Designing a minibinder against S-adenosylmethionine decarboxylase

A phenylalanine on a loop, beside a patch of β-strands, is the landmark of this site on bacterial S-adenosylmethionine decarboxylase proenzyme. The binder facing it is a helical protein of 70 residues.

Target sequence: MRALGRHLLCEYHGCDRELLNRPEAIRTHLLAAVTKAGATPVQDMVHAFSPHGVTGVVVIEESHFSIHTWPEYGYAAVDLFTCGETVDPWIAFEHLSRELRAASHSVIEMRRGLLPAPDGKLPHKPVV

Starting binder sequence: GALRLSSRQAYVASILIAVFLEGVDDEEEAYEVFLEVFRRVAPGASEAEWEEAAEEKLEEWVEEQRRRNS

The two are predicted to dock like this:
């Protein structure tokens, strides 16, 4: 059985509070997570909210990685959505855990588009 | 409108808007988000084109907020 997409819903607790409130650091770590996972960034954006908190997104082909931070709680919520077989979102998860200095985390993986693939490849379509 | 997005640019913009407006209820902050999104997805456009697109999106956003509150 193969999935068309994988989505990790990540919660990071006990993170470095100063780091969580630095937009350029968040951007740097999110871009690195995308690259290490084997994806190519298409577009990125970060925004700092008043009085604190950062949101960041990196769009990749037909998916995205996003982060929302609450520095006041040392907390970050991360969505790692990938398509295809060559991108491994667990690598991005581990990278962000290290760079945000998370003391603990929880993660749920949702696999989307589960299809029968006995040889590890998706069935080809008939020629019309 | 003055700003024209390709299908890919529009898709990217829609993702950025959806993520960055989550929980936003302030018009000034929403405008800044829309403006930044258009600057990033359409860097070859003019500042006037970005501002016009952001104002158009802000008007849509304000109307949507009004409908939810009525």
């Amino acid at each position: 059985m193969r999935a068309l997409g994988r989505h990790l819903l990540c919660e990071y607790h006990g993170c470095d509070r100063e780091l969580l409130n630095r937009p350029e650091a968040i951007r740097t770590h999110l871009l690195a997570a995308v690259t290490k996972a084997g994806a190519t960034p298409v577009q990125d954006m970060v925004h700092a909210f008043s009085p604190h908190g950062v949101t960041g997104v990196v769009v990749i082909e037909e998916s995205h990685f996003s982060i929302h931070t609450w520095p006041e709680y040392g907390y970050a919520a991360v969505d790692l959505f990938t398509c295809g077989e060559t991108v491994d979102p667990w690598i991005a998860f581990e990278h962000l855990s290290r760079e945000l200095r998370a003391a603990s985390h929880s993660v749920i993986e949702m696999r989307r588009g589960l299809l029968p693939a006995p040889d590890g490849k998706l069935p080809h379509k008939p020629v019309v | 409108g003055a700003l024209r997005l390709s299908s890919r640019q529009a898709y990217v913009a829609s993702i950025l808007i959806a993520v960055f407006l989550e929980g936003v209820d302030d018009e000034e902050e929403a405008y800044e988000v829309f403006l930044e999104v258009f600057r990033r997805v359409a860097p070859g456009a003019s500042e006037a084109e970005w501002e016009e697109a952001a104002e158009e999106k802000l008007e849509e956003w304000v109307e949507e907020q009004r409908r939810r509150n009525s």

All structures and shifts in binding described here come from computation, with none measured in the laboratory. Each design is made from the running best, initially the starting binder, and compared with it. Target residues are labelled as such; all others belong to the binder.

Problem 1. What does F20L do in helix 1? Solution. Predicted affinity increases greatly. Phe20 lies against target Met45, Val46, His47, Thr55, Gly56 and Val57, whereas Leu20 keeps only target Met45, Thr55 and Val57. Meanwhile, Leu16 reaches target Val59 and Glu29 gains a hydrogen bond to target His47. The smaller side chain may let its neighbours settle closer to the strands. F20L is carried forward.

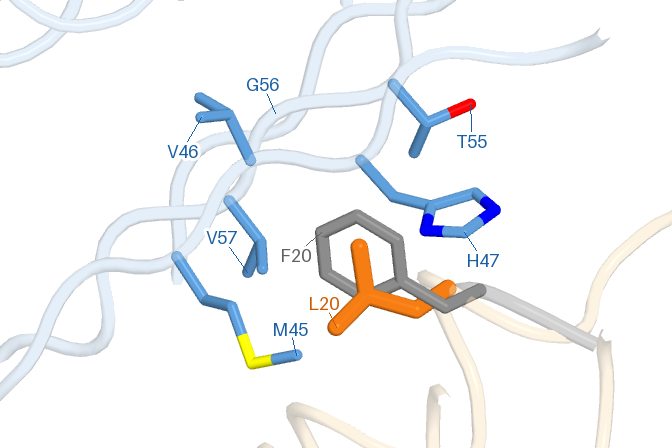
F20L, with the old side chain in gray, the new one in orange, and target residues including Met45, Thr55 and Val57 in blue. Only one of the repeated predictions is pictured each time, with dashes for its possible hydrogen bonds; some don't hold up in repeat predictions, and the text doesn't count them.

Problem 2. How does G23L, in the loop after helix 1, fare? Solution. It scores above the running best. Gly23 has no lasting contact with the target, but Leu23 nestles against target Phe49, His68 and Trp70. Covering these rings with a nonpolar side chain probably accounts for the gain. The change is kept.

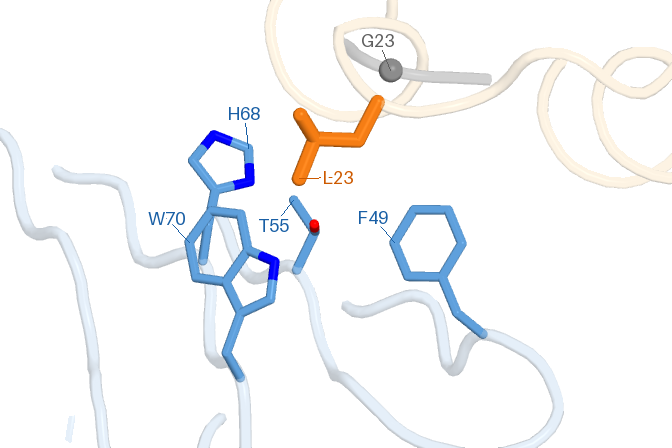
G23L beside target Phe49, Thr55, His68 and Trp70.

Problem 3. What follows from L16H in helix 1? Solution. The change is predicted to be severely damaging. Leu16 rests on target Val57 and Val59; with histidine, the binder has no reliable placement. A polar ring likely suits these valines poorly, since their side chains offer no hydrogen bonds. Leu16 stays.

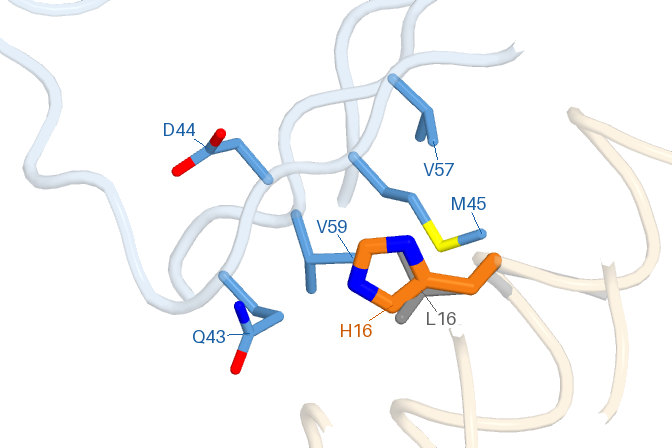
L16H, overlaid on the earlier design's pose, near target Met45, Val57 and Val59.

Problem 4. What is the effect of E36G in helix 2? Solution. It is predicted to be tolerated, scoring about level with the running best. Glu36 leans on target Met45, which Gly36 only grazes, so that contact appears to contribute little. The change is not adopted.

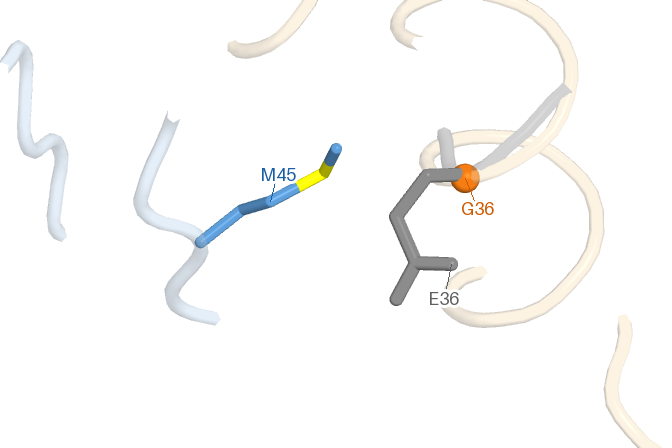
E36G next to target Met45.

Problem 5. How does E59R, a charge reversal in helix 3, score? Solution. It scores below the running best and is dropped. Neither side chain steadily touches the target. Elsewhere, Arg40 gains a salt bridge to target Asp44 but also approaches the like charge of target Arg27. These opposing shifts do not clearly explain the loss.

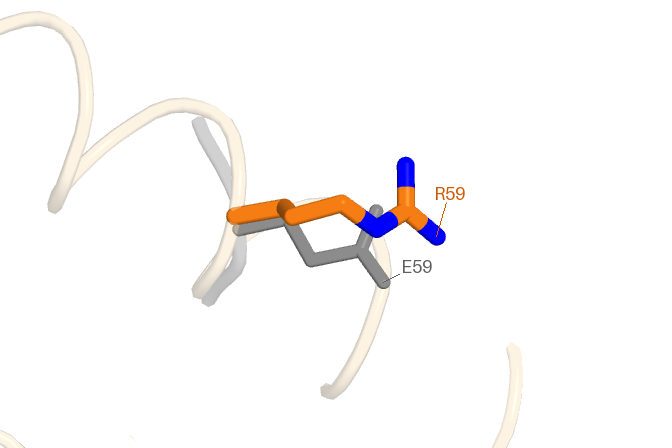
E59R, with no target residue near enough to be drawn.

Problem 6. What happens when I15M and V19I are combined in helix 1? Solution. Predicted affinity decreases sharply. In the running best, Ile15 meets target Val59 and His64, while Val19 meets target Val57 and Ser66. The variant yields no dependable pose. Both replacements are nonpolar, which suggests a problem of shape, although neither can be blamed alone. Both are discarded.

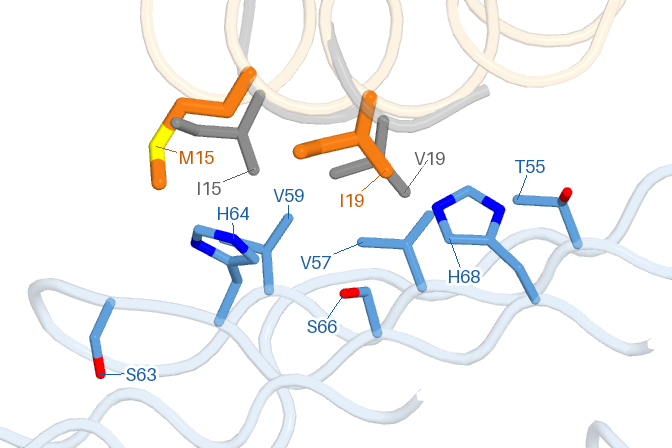
I15M and V19I, overlaid on the earlier pose, with target Val57, Val59, His64 and Ser66.

Problem 7. What do I15N in helix 1 and V33H in helix 2 do together? Solution. The predicted effect is strongly negative. Ile15 normally covers target Val59 and His64, and Val33 touches target His47; the new design cannot be placed with confidence. Burying polar groups at either position could be costly, and neither change is kept.

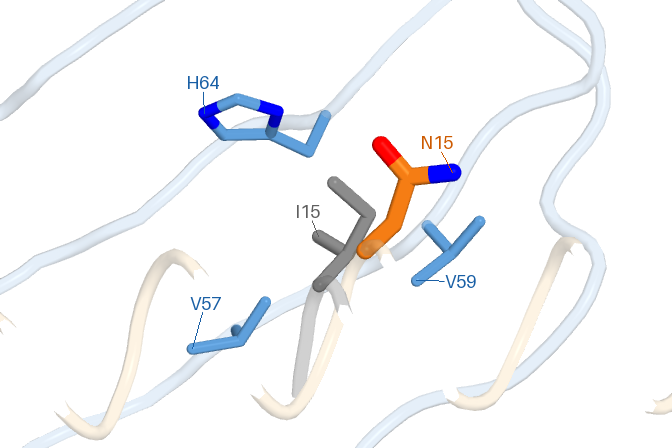
I15N with target Val57, Val59 and His64.

Problem 8. How does R8E in helix 1 fare alongside E29D in helix 2? Solution. Predicted affinity is essentially unchanged. Arg8 forms a salt bridge with target Glu61, whereas Glu8 merely brushes target Val42. Glu29 hydrogen-bonds to target His47 and lies against it and target Phe49, but the shorter Asp29 hardly reaches the histidine. These contacts seem dispensable, unless the changes offset each other. The running best stands.

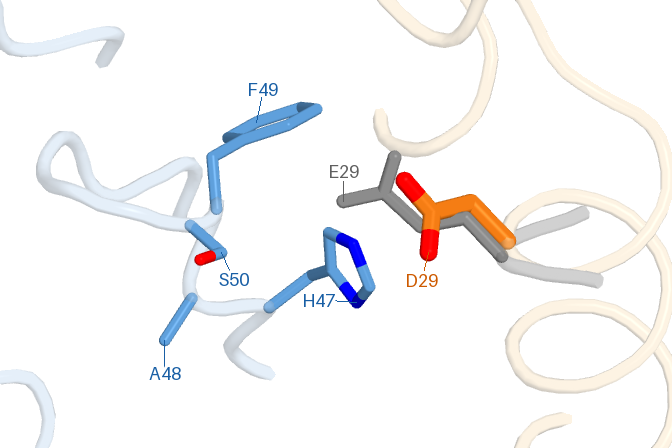
E29D near target His47, Ala48 and Phe49.

Problem 9. What comes of V24A in the loop with V33I in helix 2? Solution. The design scores about the same as the running best. Ala24 gives up most of the contact that Val24 makes with target Phe49, while Ile33 keeps target His47 and also reaches that phenylalanine. One change may compensate for the other. Neither is carried forward.

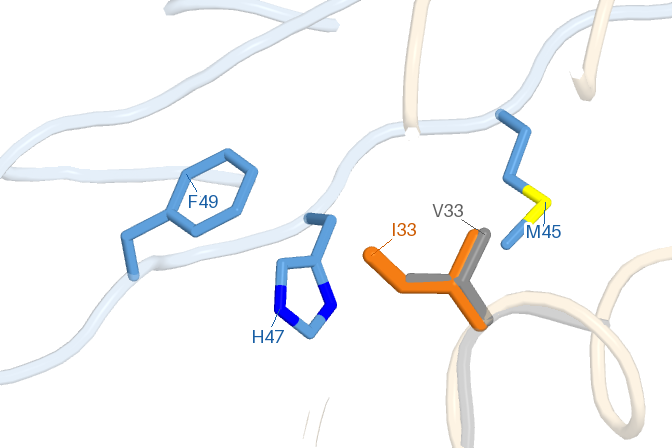
V33I with target Met45, His47 and Phe49.

Problem 10. What does E22P do at the end of helix 1? Solution. It is expected to reduce affinity. Glu22 rests against target His68 and hydrogen-bonds to it, whereas Pro22 makes no persistent contact. Losing that interaction is a plausible cause, and proline, which lacks a backbone NH, may also disturb the helix. Glu22 remains.

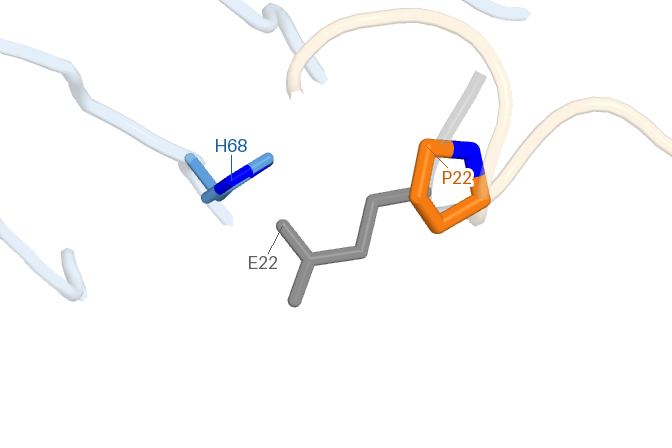
E22P beside target His68.

Problem 11. How does E29F in helix 2 compare? Solution. It scores far below the running best and is rejected. Glu29 contacts target His47 and Phe49, but no trustworthy pose emerges with Phe29. Because aspartate is tolerated here in design 8, the ring's bulk or the missing charge is a likelier cause than the lost hydrogen bond alone.

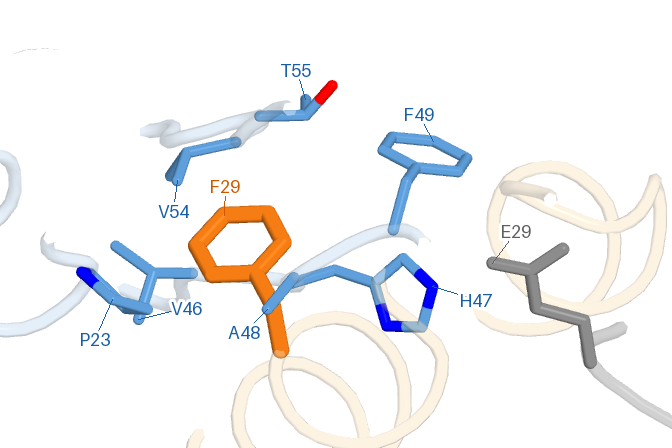
E29F, overlaid on the earlier pose, among target residues including His47, Phe49 and Thr55.

Problem 12. What is the result of L16M in helix 1? Solution. The change is predicted to be advantageous. Leu16 touches target Val57 and Val59, while Met16 spans target Gln43, Met45 and Val57. Unlike histidine, methionine is both nonpolar and flexible, which may help it follow the strand surface. The gain comes despite the loss of the salt bridge from Arg8 to target Glu61. L16M joins the running best.

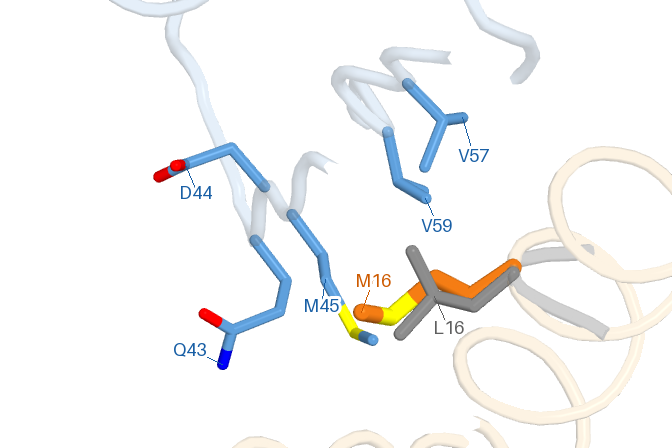
L16M with target Gln43, Met45, Val57 and Val59.

Problem 13. What happens with V24I in the loop and V33G in helix 2? Solution. The pair is expected to reduce affinity greatly. Ile24 retains the valine's contact with target Phe49, but Gly33 nearly loses target His47. Leu20 shifts from target Val57 to target His47, Glu29 stops packing against that histidine, and Glu22 loses its packing on target His68 while nearing the like charge of target Asp79. Although Arg8 regains its salt bridge, the interface seems broadly unsettled. Neither change is retained.

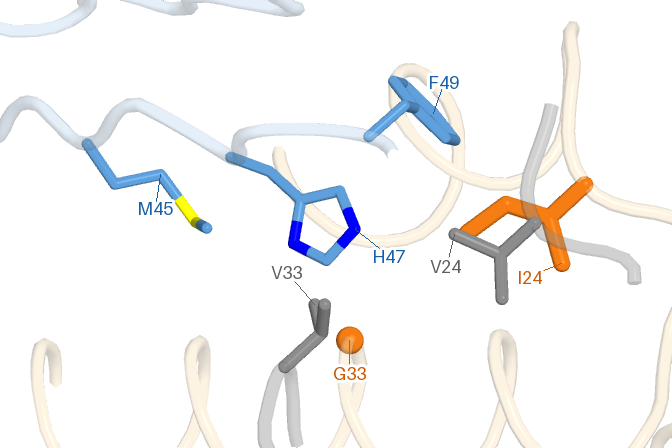
V24I and V33G near target Met45, His47 and Phe49.

Problem 14. What does V33I do on its own? Solution. Predicted affinity decreases. Valine and isoleucine both lie against target His47, so the contacts leave the loss unexplained. The neutral result in design 9 comes with Ala24 and Leu16, suggesting that room for isoleucine depends on its surroundings. Val33 stays.

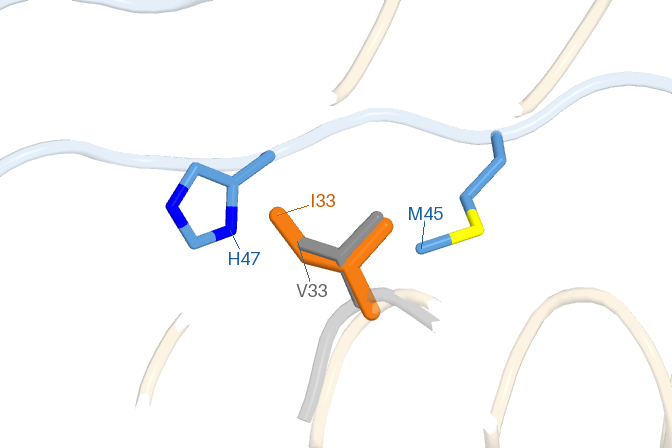
V33I beside target Met45 and His47.

Problem 15. How do A18E in helix 1 and V37I in helix 2 fare together? Solution. The predicted effect is positive. Position 18 has no regular target contact before or after, position 37 stays on target Met45, and Met16 loses target Val57. Isoleucine might fit the target methionine more snugly, or glutamate might suit an exposed spot, but the contacts do not settle which matters. Both changes are carried forward.

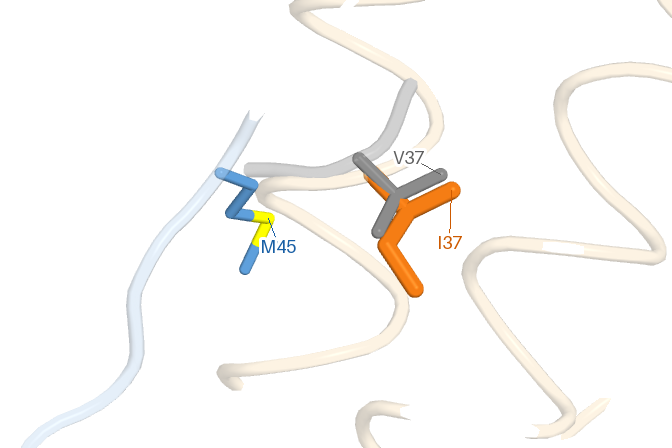
V37I next to target Met45.

Problem 16. What follows from Y11W in helix 1? Solution. It is predicted to be highly damaging. Tyr11 only skims target Val59, Glu61, Glu62 and Ser63, yet tryptophan leaves the binder without a convincing pose. The larger ring may not fit beside this target loop. Tyr11 is retained.

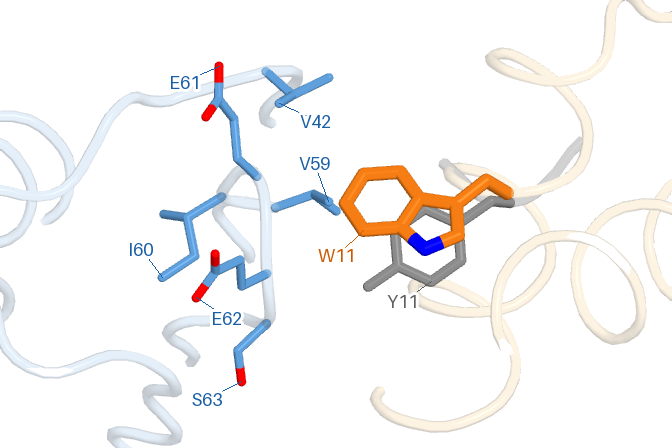
Y11W near target Val59, Glu61, Glu62 and Ser63.

Problem 17. How does L20H in helix 1 score with V33T in helix 2? Solution. The design scores far below the running best. Leu20 sits on target Met45, Thr55 and Val57, and Val33 on target His47; the variant's placement is uncertain. Both changes add polarity where nonpolar packing seems preferred, and this design cannot separate their effects. The pair is set aside.

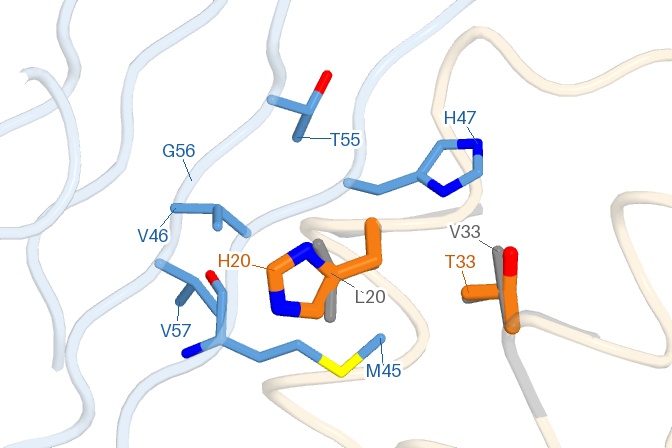
L20H and V33T, overlaid on the earlier pose, with target Met45, His47, Thr55 and Val57.

Problem 18. What is the effect of L23M in the loop? Solution. The predicted effect is roughly neutral. Met23 touches target Phe49, His68 and Trp70, just as Leu23 does, so this aromatic patch appears to accept either nonpolar side chain. The running best keeps leucine.

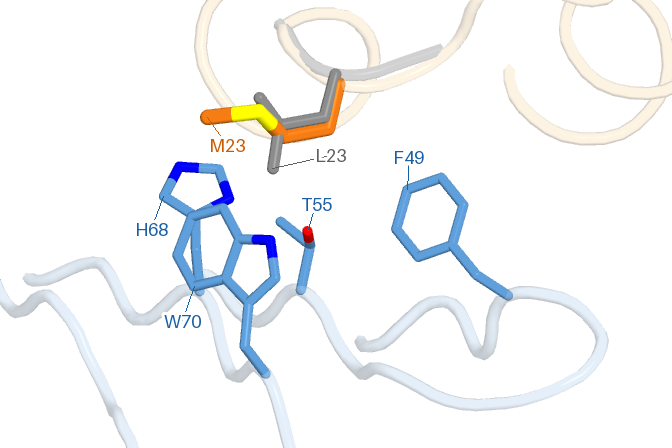
L23M with target Phe49, His68 and Trp70.

Problem 19. What does V33T do by itself? Solution. It is expected to reduce affinity and is not adopted. Val33 sits against target His47, whereas Thr33 makes only glancing contact with target Met45 and His47. Threonine resembles valine in shape, so exchanging a methyl for a hydroxyl is the likely cost. The loss is smaller than in design 17, implying that L20H adds damage there.

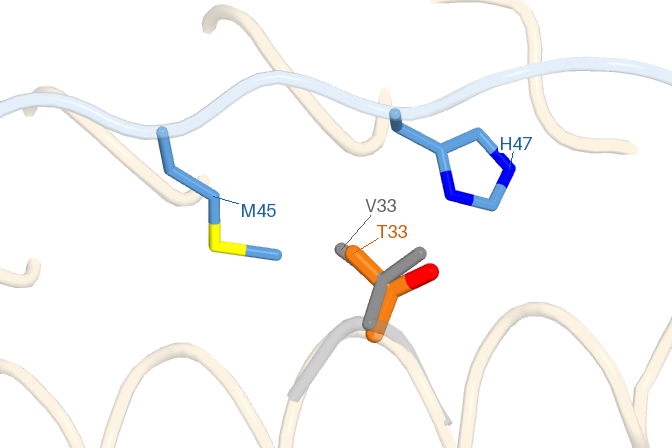
V33T beside target Met45 and His47.

The best overall is design 15, which carries L16M, A18E, F20L, G23L and V37I. It scores far above the starting binder, and its interface is modelled with confidence.

Final binder sequence: GALRLSSRQAYVASIMIEVLLELVDDEEEAYEVFLEIFRRVAPGASEAEWEEAAEEKLEEWVEEQRRRNS

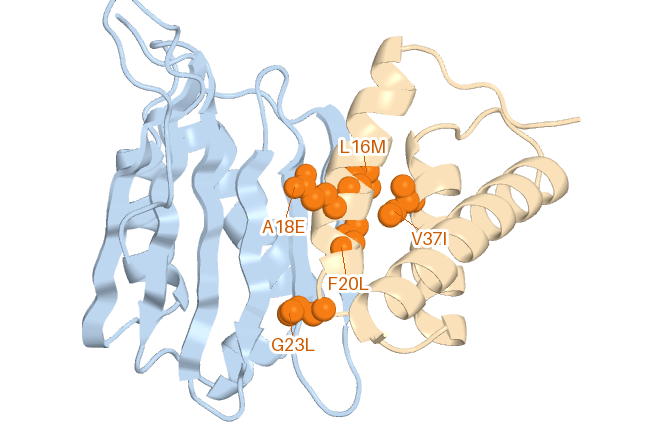
The whole final complex, with the target in pale blue, the binder in pale orange, and side chains that differ from the start as orange spheres.

The predictions favor a nonpolar face of helix 1 laid across the target's strands. Val12 and Ile15 cover target Val59, Val19 and Leu20 cover target Val57, and Met16 reaches target Gln43 and Met45. Fit appears to count for more than size, with leucine preferred to phenylalanine at position 20 and methionine to leucine at 16. At the helix's end, Glu22 supplies a hydrogen bond to target His68, and position 23 favors leucine or methionine against target Phe49, His68 and Trp70. On helix 2, valine is the preferred side chain at 33, against target His47. Ile37 lies on target Met45, though its benefit is seen only together with Glu18.

The predictions argue against histidine at 16 or 20, proline at 22, tryptophan at 11, phenylalanine at 29 and arginine at 59, and against the paired changes tried at 15 with 19, 15 with 33, and V24I with V33G. They allow more freedom at Glu36, and at Arg8 and Glu29 when position 29 stays acidic. Above all, they favor well-fitted nonpolar side chains over the target's strands and the aromatic patch beside them.